# Designing a minibinder against an ATP-dependent protease peptidase subunit

The target is an ATP-dependent protease peptidase subunit from Alphaproteobacteria.

Target sequence: MKTVWMALGLVALCGSAAAQSACDWGNMRSEGSDENRELVVTNAVGDRSARLYWIDFDGKPVFYAEIPPNGRHVQQTLRRHVWIAENSYGYCDVIFTVENNVEIVIR

Starting binder sequence: LVVVPHPRDPDRDGPYVFYVYDSRGRLLRAYVARTPEERRRARREARRALRQIRREDPDLFRVQ

Backbone model:
Amino acid sequence: MKTVWMALGLVALCGSAAAQSACDWGNMRSEGSDENRELVVTNAVGDRSARLYWIDFDGKPVFYAEIPPNGRHVQQTLRRHVWIAENSYGYCDVIFTVENNVEIVIR
Amino acid sequence: LVVVPHPRDPDRDGPYVFYVYDSRGRLLRAYVARTPEERRRARREARRALRQIRREDPDLFRVQ
């Protein structure tokens, strides 16, 4: 009995995405919407990739894209959805909720 | 136009972010600058984008 509990705890820690994003999004999460929006991420950094995460309806990060150096990524999304864009392990670049079509430029 | 300064921890090199919002406070653009050298460029880009969007879609900036 106790061993099963310990194993479940370990799985939860592994699922917490400890190395997945450097951002602290707090209690933010995506909310349902049928209003289509477009998110454009331009990675203007020439020597490292950028990463794009979606914060799901339960507040969990979901990896969506790796954007190569000098790359541009177009993401279809919805109003009130929450995203993270970052290009450095150990630092958070931007967290935002989509209201308009939006463009993020990372230098 | 909002600047998010680097946290007080001197061992963290967080980005400067310049945000462009419409008149209802809804995000249109963000310009991330990771170094002091790029900060001036990002600010200029944000200001240019604001002028361009006002010209091309003035309803976003209608005074409430």

All structures and binding effects here are model predictions, not experimental findings.

## The third strand and its flanking loops

Trial 1 edits the binder with G25->D, R34->Y and I53->F, and the prediction suggests better binding. In a binder loop, R34 lies against target Y91 and forms a salt bridge with target D93. Tyrosine gives up that charge pairing but keeps the Y91 contact, packs against target R48, and hydrogen bonds to target N87 and D93. Positions 25 and 53 make no lasting contact, so the ring and hydroxyl at 34 are the likeliest explanation, though nothing isolates them. All three edits enter the working design.

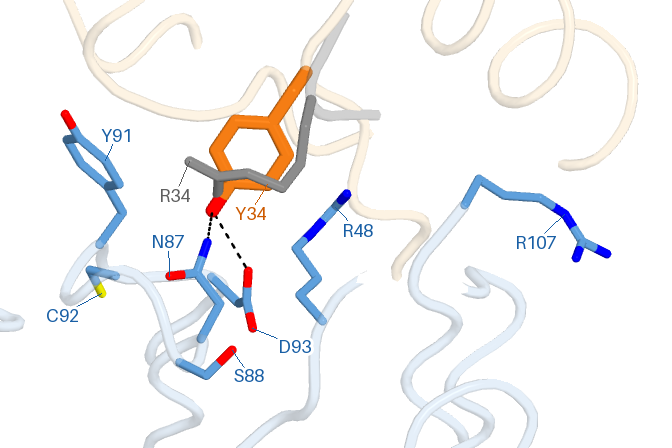
R34->Y near target R48, N87, Y91 and D93, with the old side chain gray, the new one orange and target residues blue. Only one of the repeated predictions is pictured each time, with dashes for its possible hydrogen bonds; a bond that most other predictions lack is treated as absent in the text.

In trial 2, the variant with Y19->S, L28->T, R29->Y and E45->Q is predicted to engage the target far less strongly than the working design. The model cannot place it reliably, so only the old contacts offer clues. Binder Y19 rests on target V94, and L28 on target N100. R29 in the third strand and E45 in the helix form salt bridges with target E103 and R107, respectively, which neutral replacements cannot preserve.

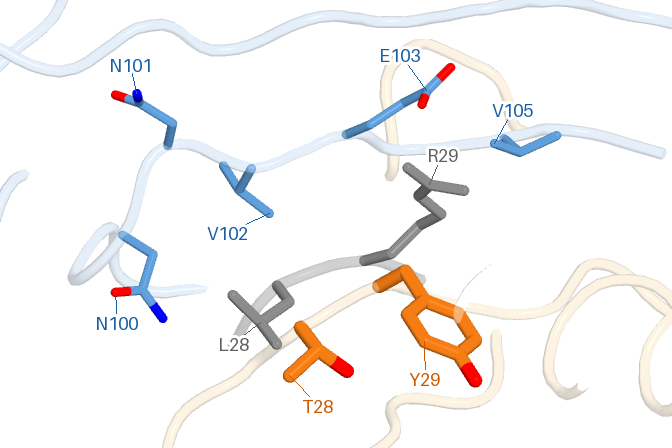
L28->T and R29->Y laid onto the earlier pose, beside target N100, E103 and V105.

Trial 3 brings G14->L, D22->E, R26->H and R41->Q, which together greatly weaken predicted affinity. No dependable complex emerges. In the binder's loop before the third strand, D22 hydrogen bonds to target N100 and R26 lies against target E99, so a changed reach may spoil the fit. G14 only grazes target Y91. Removing the positive charge of R41 near target R107 looks sensible, but any benefit is hidden.

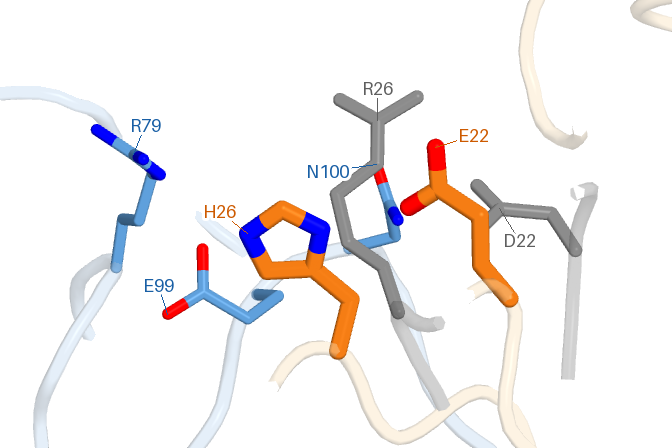
R26->H and D22->E near target R79, E99 and N100.

With R12->L, R26->Q and L27->V in trial 4, affinity is expected to fall sharply. The binding arrangement becomes uncertain. Binder R12 only brushes target Y91, but L27 nestles against target F96 and V102, a hydrophobic patch that shorter valine may struggle to reach. Glutamine at 26 also removes a positive charge beside target E99.

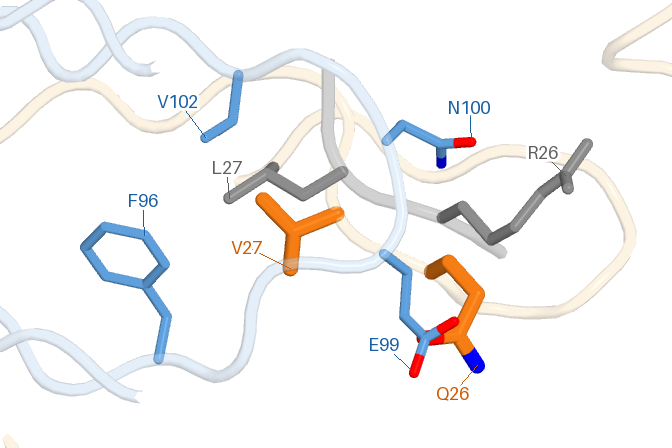
L27->V and R26->Q beside target F96, E99, N100 and V102.

Swapping in L28->E, R29->K and Y31->V along the third strand in trial 5 leaves a weaker predicted binder. E28 keeps its backbone pairing with target E103 and adds a hydrogen bond to target N100. K29 retains the E103 salt bridge but loses arginine's contact with target V105, while V31 touches target V105 and R107.

Nearby, binder R26 and L27 lose their backbone hydrogen bonds to target N100, R26 sits near the like-charged target R79, and binder E45 stops packing on target R107. These shifts may outweigh the new contacts. The working design still holds only the edits from trial 1.

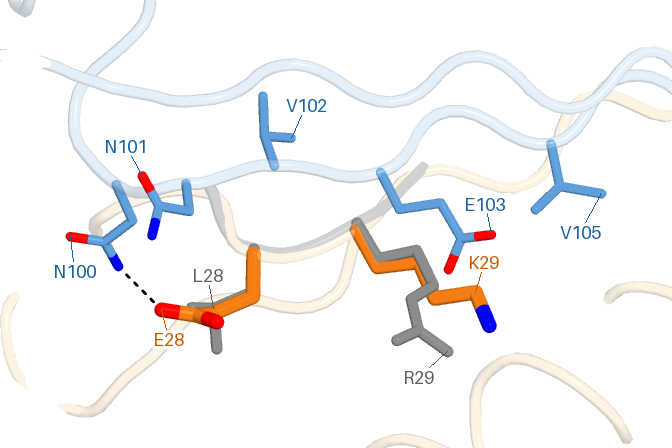
L28->E and R29->K alongside target N100, E103 and V105.

For this binder, A33->G, Y34->I and E45->I in trial 6 severely hinder binding in the model. No trustworthy placement is found. Isoleucine cannot reproduce the side-chain hydrogen bonds from Y34 to target N87 and D93, or the salt bridge from E45 to target R107. A33 hardly meets the target, but glycine could loosen the end of the strand.

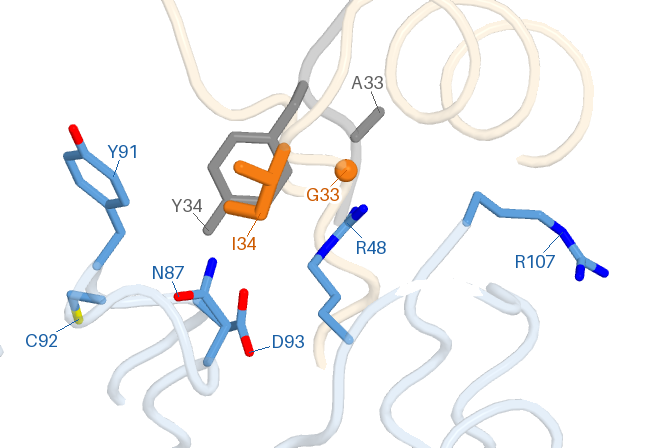
Y34->I and A33->G overlaid on the earlier pose, near target R48, N87, Y91, D93 and R107.

Modelling D22->Y, R29->K and E45->I in trial 7 suggests much poorer binding. The complex is too uncertain to read. Lysine at 29 could still pair with target E103 in trial 5, so suspicion falls more on the bulky ring replacing D22 beside target N100, and on the missing negative charge opposite target R107.

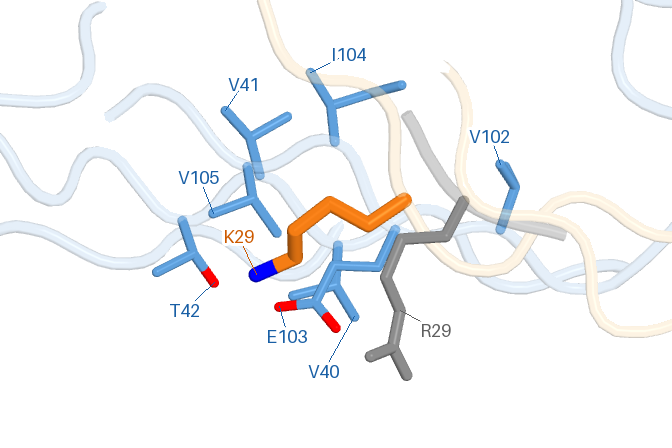
R29->K laid onto the earlier pose, near target E103 and V105.

## Around the target's hydrophobic patch

Trial 8's variant, with Y19->I, D22->Q and R26->Q, is computed to engage the target far less strongly than the working design. It has no reliable binding position. Isoleucine removes the second-strand ring that rests on target V94. The glutamines can still hydrogen bond, but may not match the short reach of D22 to target N100 or the charge of R26 beside target E99.

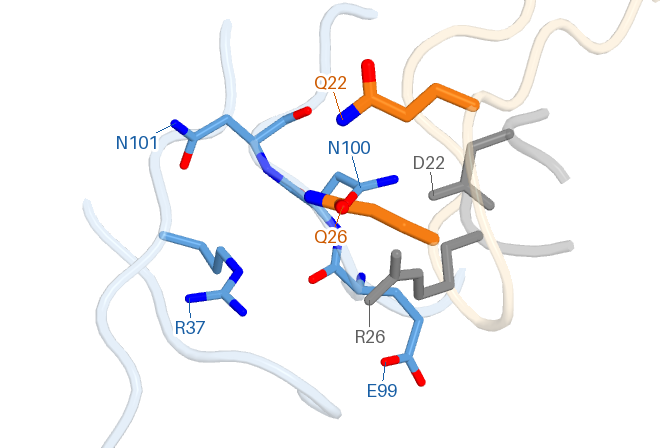
R26->Q and D22->Q overlaid on the earlier pose, by target E99 and N100.

Trial 9 combines R12->V, Y19->T and L27->Q, and predicted affinity weakens greatly. The model again settles on no clear complex. Binder R12 is peripheral, whereas Y19 covers target V94 and L27 covers target F96 and V102. Making one smaller and the other polar plausibly leaves these hydrophobic residues poorly covered.

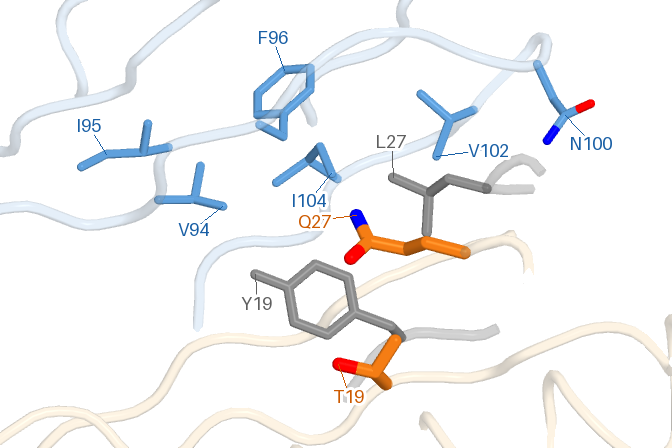
L27->Q and Y19->T near target V94, F96 and V102.

Given L27->M, L28->M, A33->F and E45->I in trial 10, affinity is expected to drop steeply. The new contacts cannot be determined. Methionine stays hydrophobic but is more flexible than the leucines lying against target F96, V102 and N100. Phenylalanine adds bulk near target R107 just as its salt bridge to E45 is removed, so the methionines cannot be judged separately.

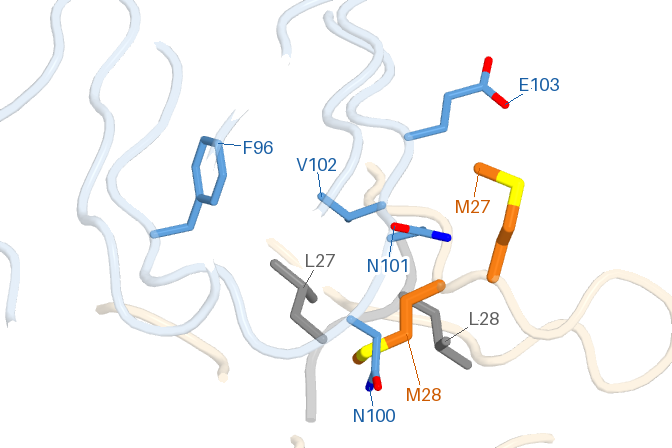
L28->M and L27->M beside target F96, N100 and V102.

## The strand's far end and the helix

Swapping in V32->Y, Y34->W and E38->T in trial 11 should, by the prediction, leave a much weaker binder. No convincing pose results. Binder V32 fits against target D93 and I106 while its backbone pairs with target V105 and R107, and a large ring could pry the strands apart. Tryptophan lacks the Y34 hydroxyl, and threonine shortens the helix residue touching target R107.

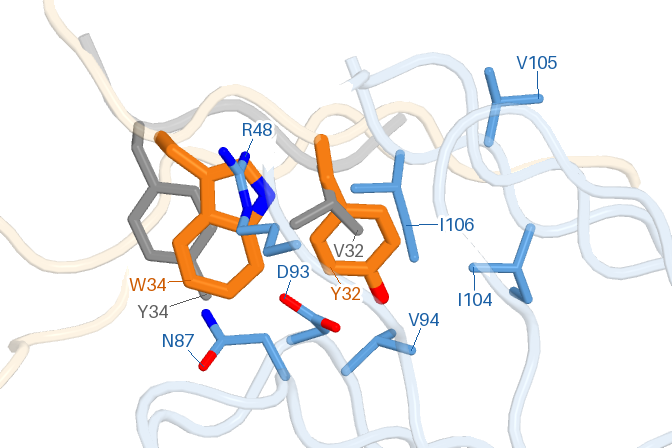
V32->Y and Y34->W laid onto the earlier pose, near target R48, N87, D93 and I106.

In trial 12, V2->I, E38->D and R48->E on the binder help predicted binding. D38 packs against target R107 as glutamate did, while binder E45 loses its packing there but keeps the salt bridge. Binder positions 2 and 48 have no persistent target contact. The contacts do not explain the gain, although a less positive helix might suit the neighborhood of target R107. All three edits join the working design.

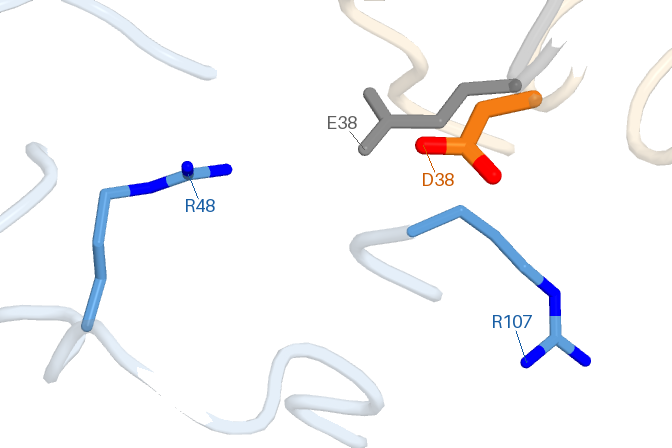
E38->D with target R48 and R107.

Evaluating D13->N, S23->A and Q52->E in trial 13 suggests essentially unchanged binding. In a binder loop, N13 now rests on target Y91, where D13 has no stable contact in the working design. Positions 23 and 52 stay clear of the interface. An extra peripheral contact need not bring a gain, and these edits are not kept.

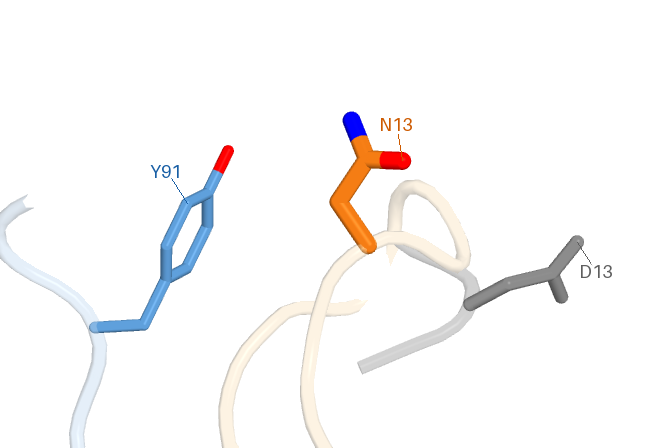
D13->N beside target Y91.

## The paired backbones and their surroundings

In trial 14, the variant carrying L27->M, L28->G, R29->S and Y31->W is predicted to engage the target far less strongly than the working design. Its placement is unresolved. Glycine removes the side chain against target N100 and may loosen the strand, while serine forfeits the salt bridge to target E103. The residues covering target F96, V102 and V105 change shape too, so the cause may be shared.

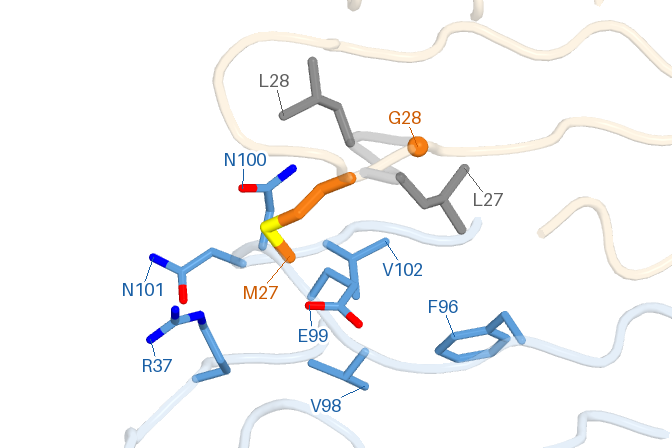
L27->M and L28->G overlaid on the earlier pose, near target F96, N100 and V102.

Trial 15 introduces R12->Q, V17->A, Y19->F and A30->G, which markedly weaken computed affinity. Yet F19 still rests on target V94, and G30 keeps the backbone hydrogen bonds to target E103 and V105. Binder positions 12 and 17 lose faint contacts with target Y91 and with target D93 and V94, respectively, and packing on target R107 passes from binder D38 to E45. Such small changes hardly explain so large a loss. Smaller side chains at 17 and 30 may support the binder's sheet less well.

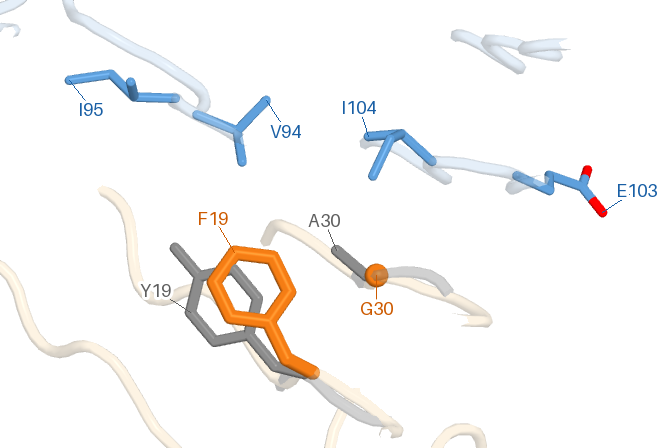
A30->G and Y19->F near target V94 and E103.

With L28->Y, A30->P and R41->G in trial 16, the model expects affinity to plunge. It offers no dependable complex. Proline lacks the backbone NH that strand pairing requires, and A30 is bonded through its backbone to target E103 and V105, making that edit a natural suspect. Tyrosine also adds bulk by target N100, and glycine may destabilize the helix facing target R107.

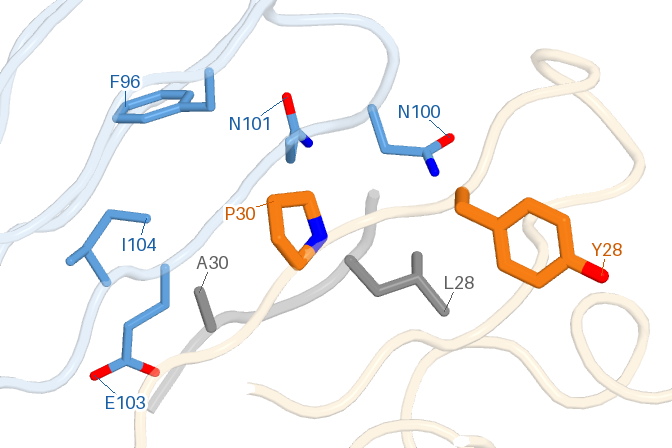
L28->Y and A30->P laid onto the earlier pose, beside target N100 and E103.

Swapping in L1->G, P5->K, D13->N and Y21->L in trial 17 gives a stronger predicted binder. Positions 1, 5 and 21, in the binder's first two strands, make no lasting target contact before or after. N13 merely grazes target Y91, and binder R26 loses its backbone hydrogen bond to target N100, so the contacts do not account for the improvement. Since D13->N also appeared in the neutral trial 13, the strand edits may be acting through the binder's own fold. All four are carried forward.

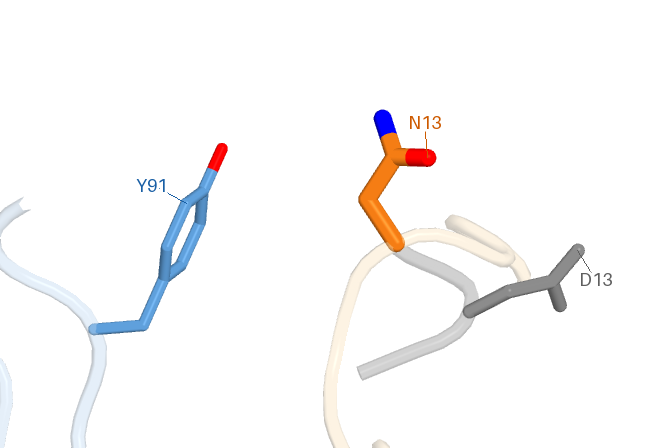
D13->N next to target Y91.

In trial 18, R26->H, V32->Y and E45->W strongly hinder modelled binding. The binder cannot be positioned with any certainty. Histidine might ease repulsion from target R79, but it also alters the contact with target E99. Tyrosine at 32 may again crowd target D93 and I106, and tryptophan cannot form the salt bridge to target R107.

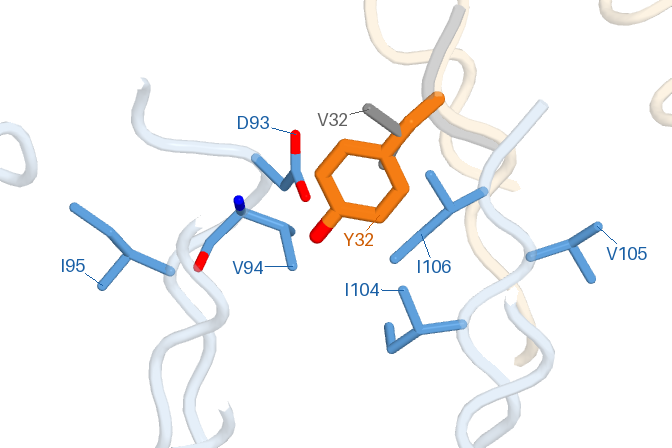
V32->Y overlaid on the earlier pose, near target D93 and I106.

Modelling P15->K, L27->F, L28->F and Y34->F in trial 19 points to far poorer binding. No reliable arrangement appears. Rings at 27 and 28 may be too bulky against target F96, V102 and N100, while F34 lacks the hydroxyl for hydrogen bonding to target N87 and D93. P15 only skims target C92 and D93, but replacing it could relax its loop.

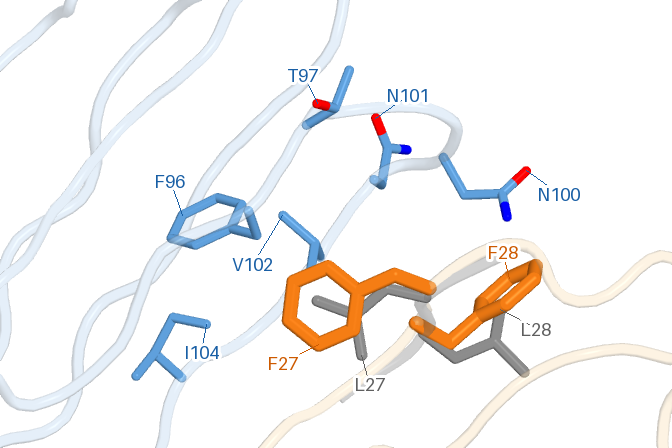
L27->F and L28->F beside target F96, N100 and V102.

## What this target wants

The best design is the one from trial 17, which combines its edits with those of trials 1 and 12. It is predicted to bind far better than the start, with a confidently modelled interface.

Final binder sequence: GIVVKHPRDPDRNGPYVFYVLDSRDRLLRAYVAYTPEDRRRARREAREALRQFRREDPDLFRVQ

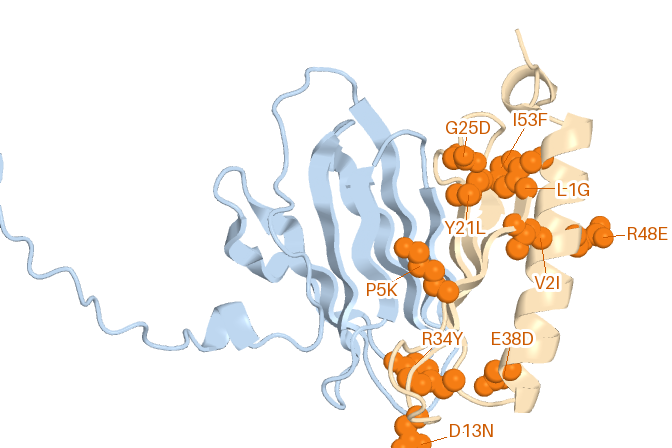
The whole final complex, with the target pale blue, the binder pale orange and side chains that differ from the start as orange spheres.

The predictions favor a binder strand whose backbone, at positions 28, 30 and 32, pairs with target E103, V105 and R107. Along it, they favor leucine at 28 against target N100, arginine at 29 for target E103, alanine at 30, tyrosine at 31 over target V105, and compact valine at 32 beside target I106.

At one end, the preferred binder has leucine at 27 on target F96 and V102, a short aspartate at 22 for target N100, and arginine at 26 by target E99. At the other, it has tyrosine at 34, offering a ring to target R48 and Y91 and a hydroxyl to target N87 and D93. Acidic helix residues at 38 and 45 face target R107.

The predictions argue against glycine or proline in the pairing strand, rings at 27, 28 or 32, and loss of the charges at 29 and 45. Because every trial changes several residues, these preferences remain inferences. Each predicted gain leaves binder residues 26 to 32 unedited and includes changes away from the interface.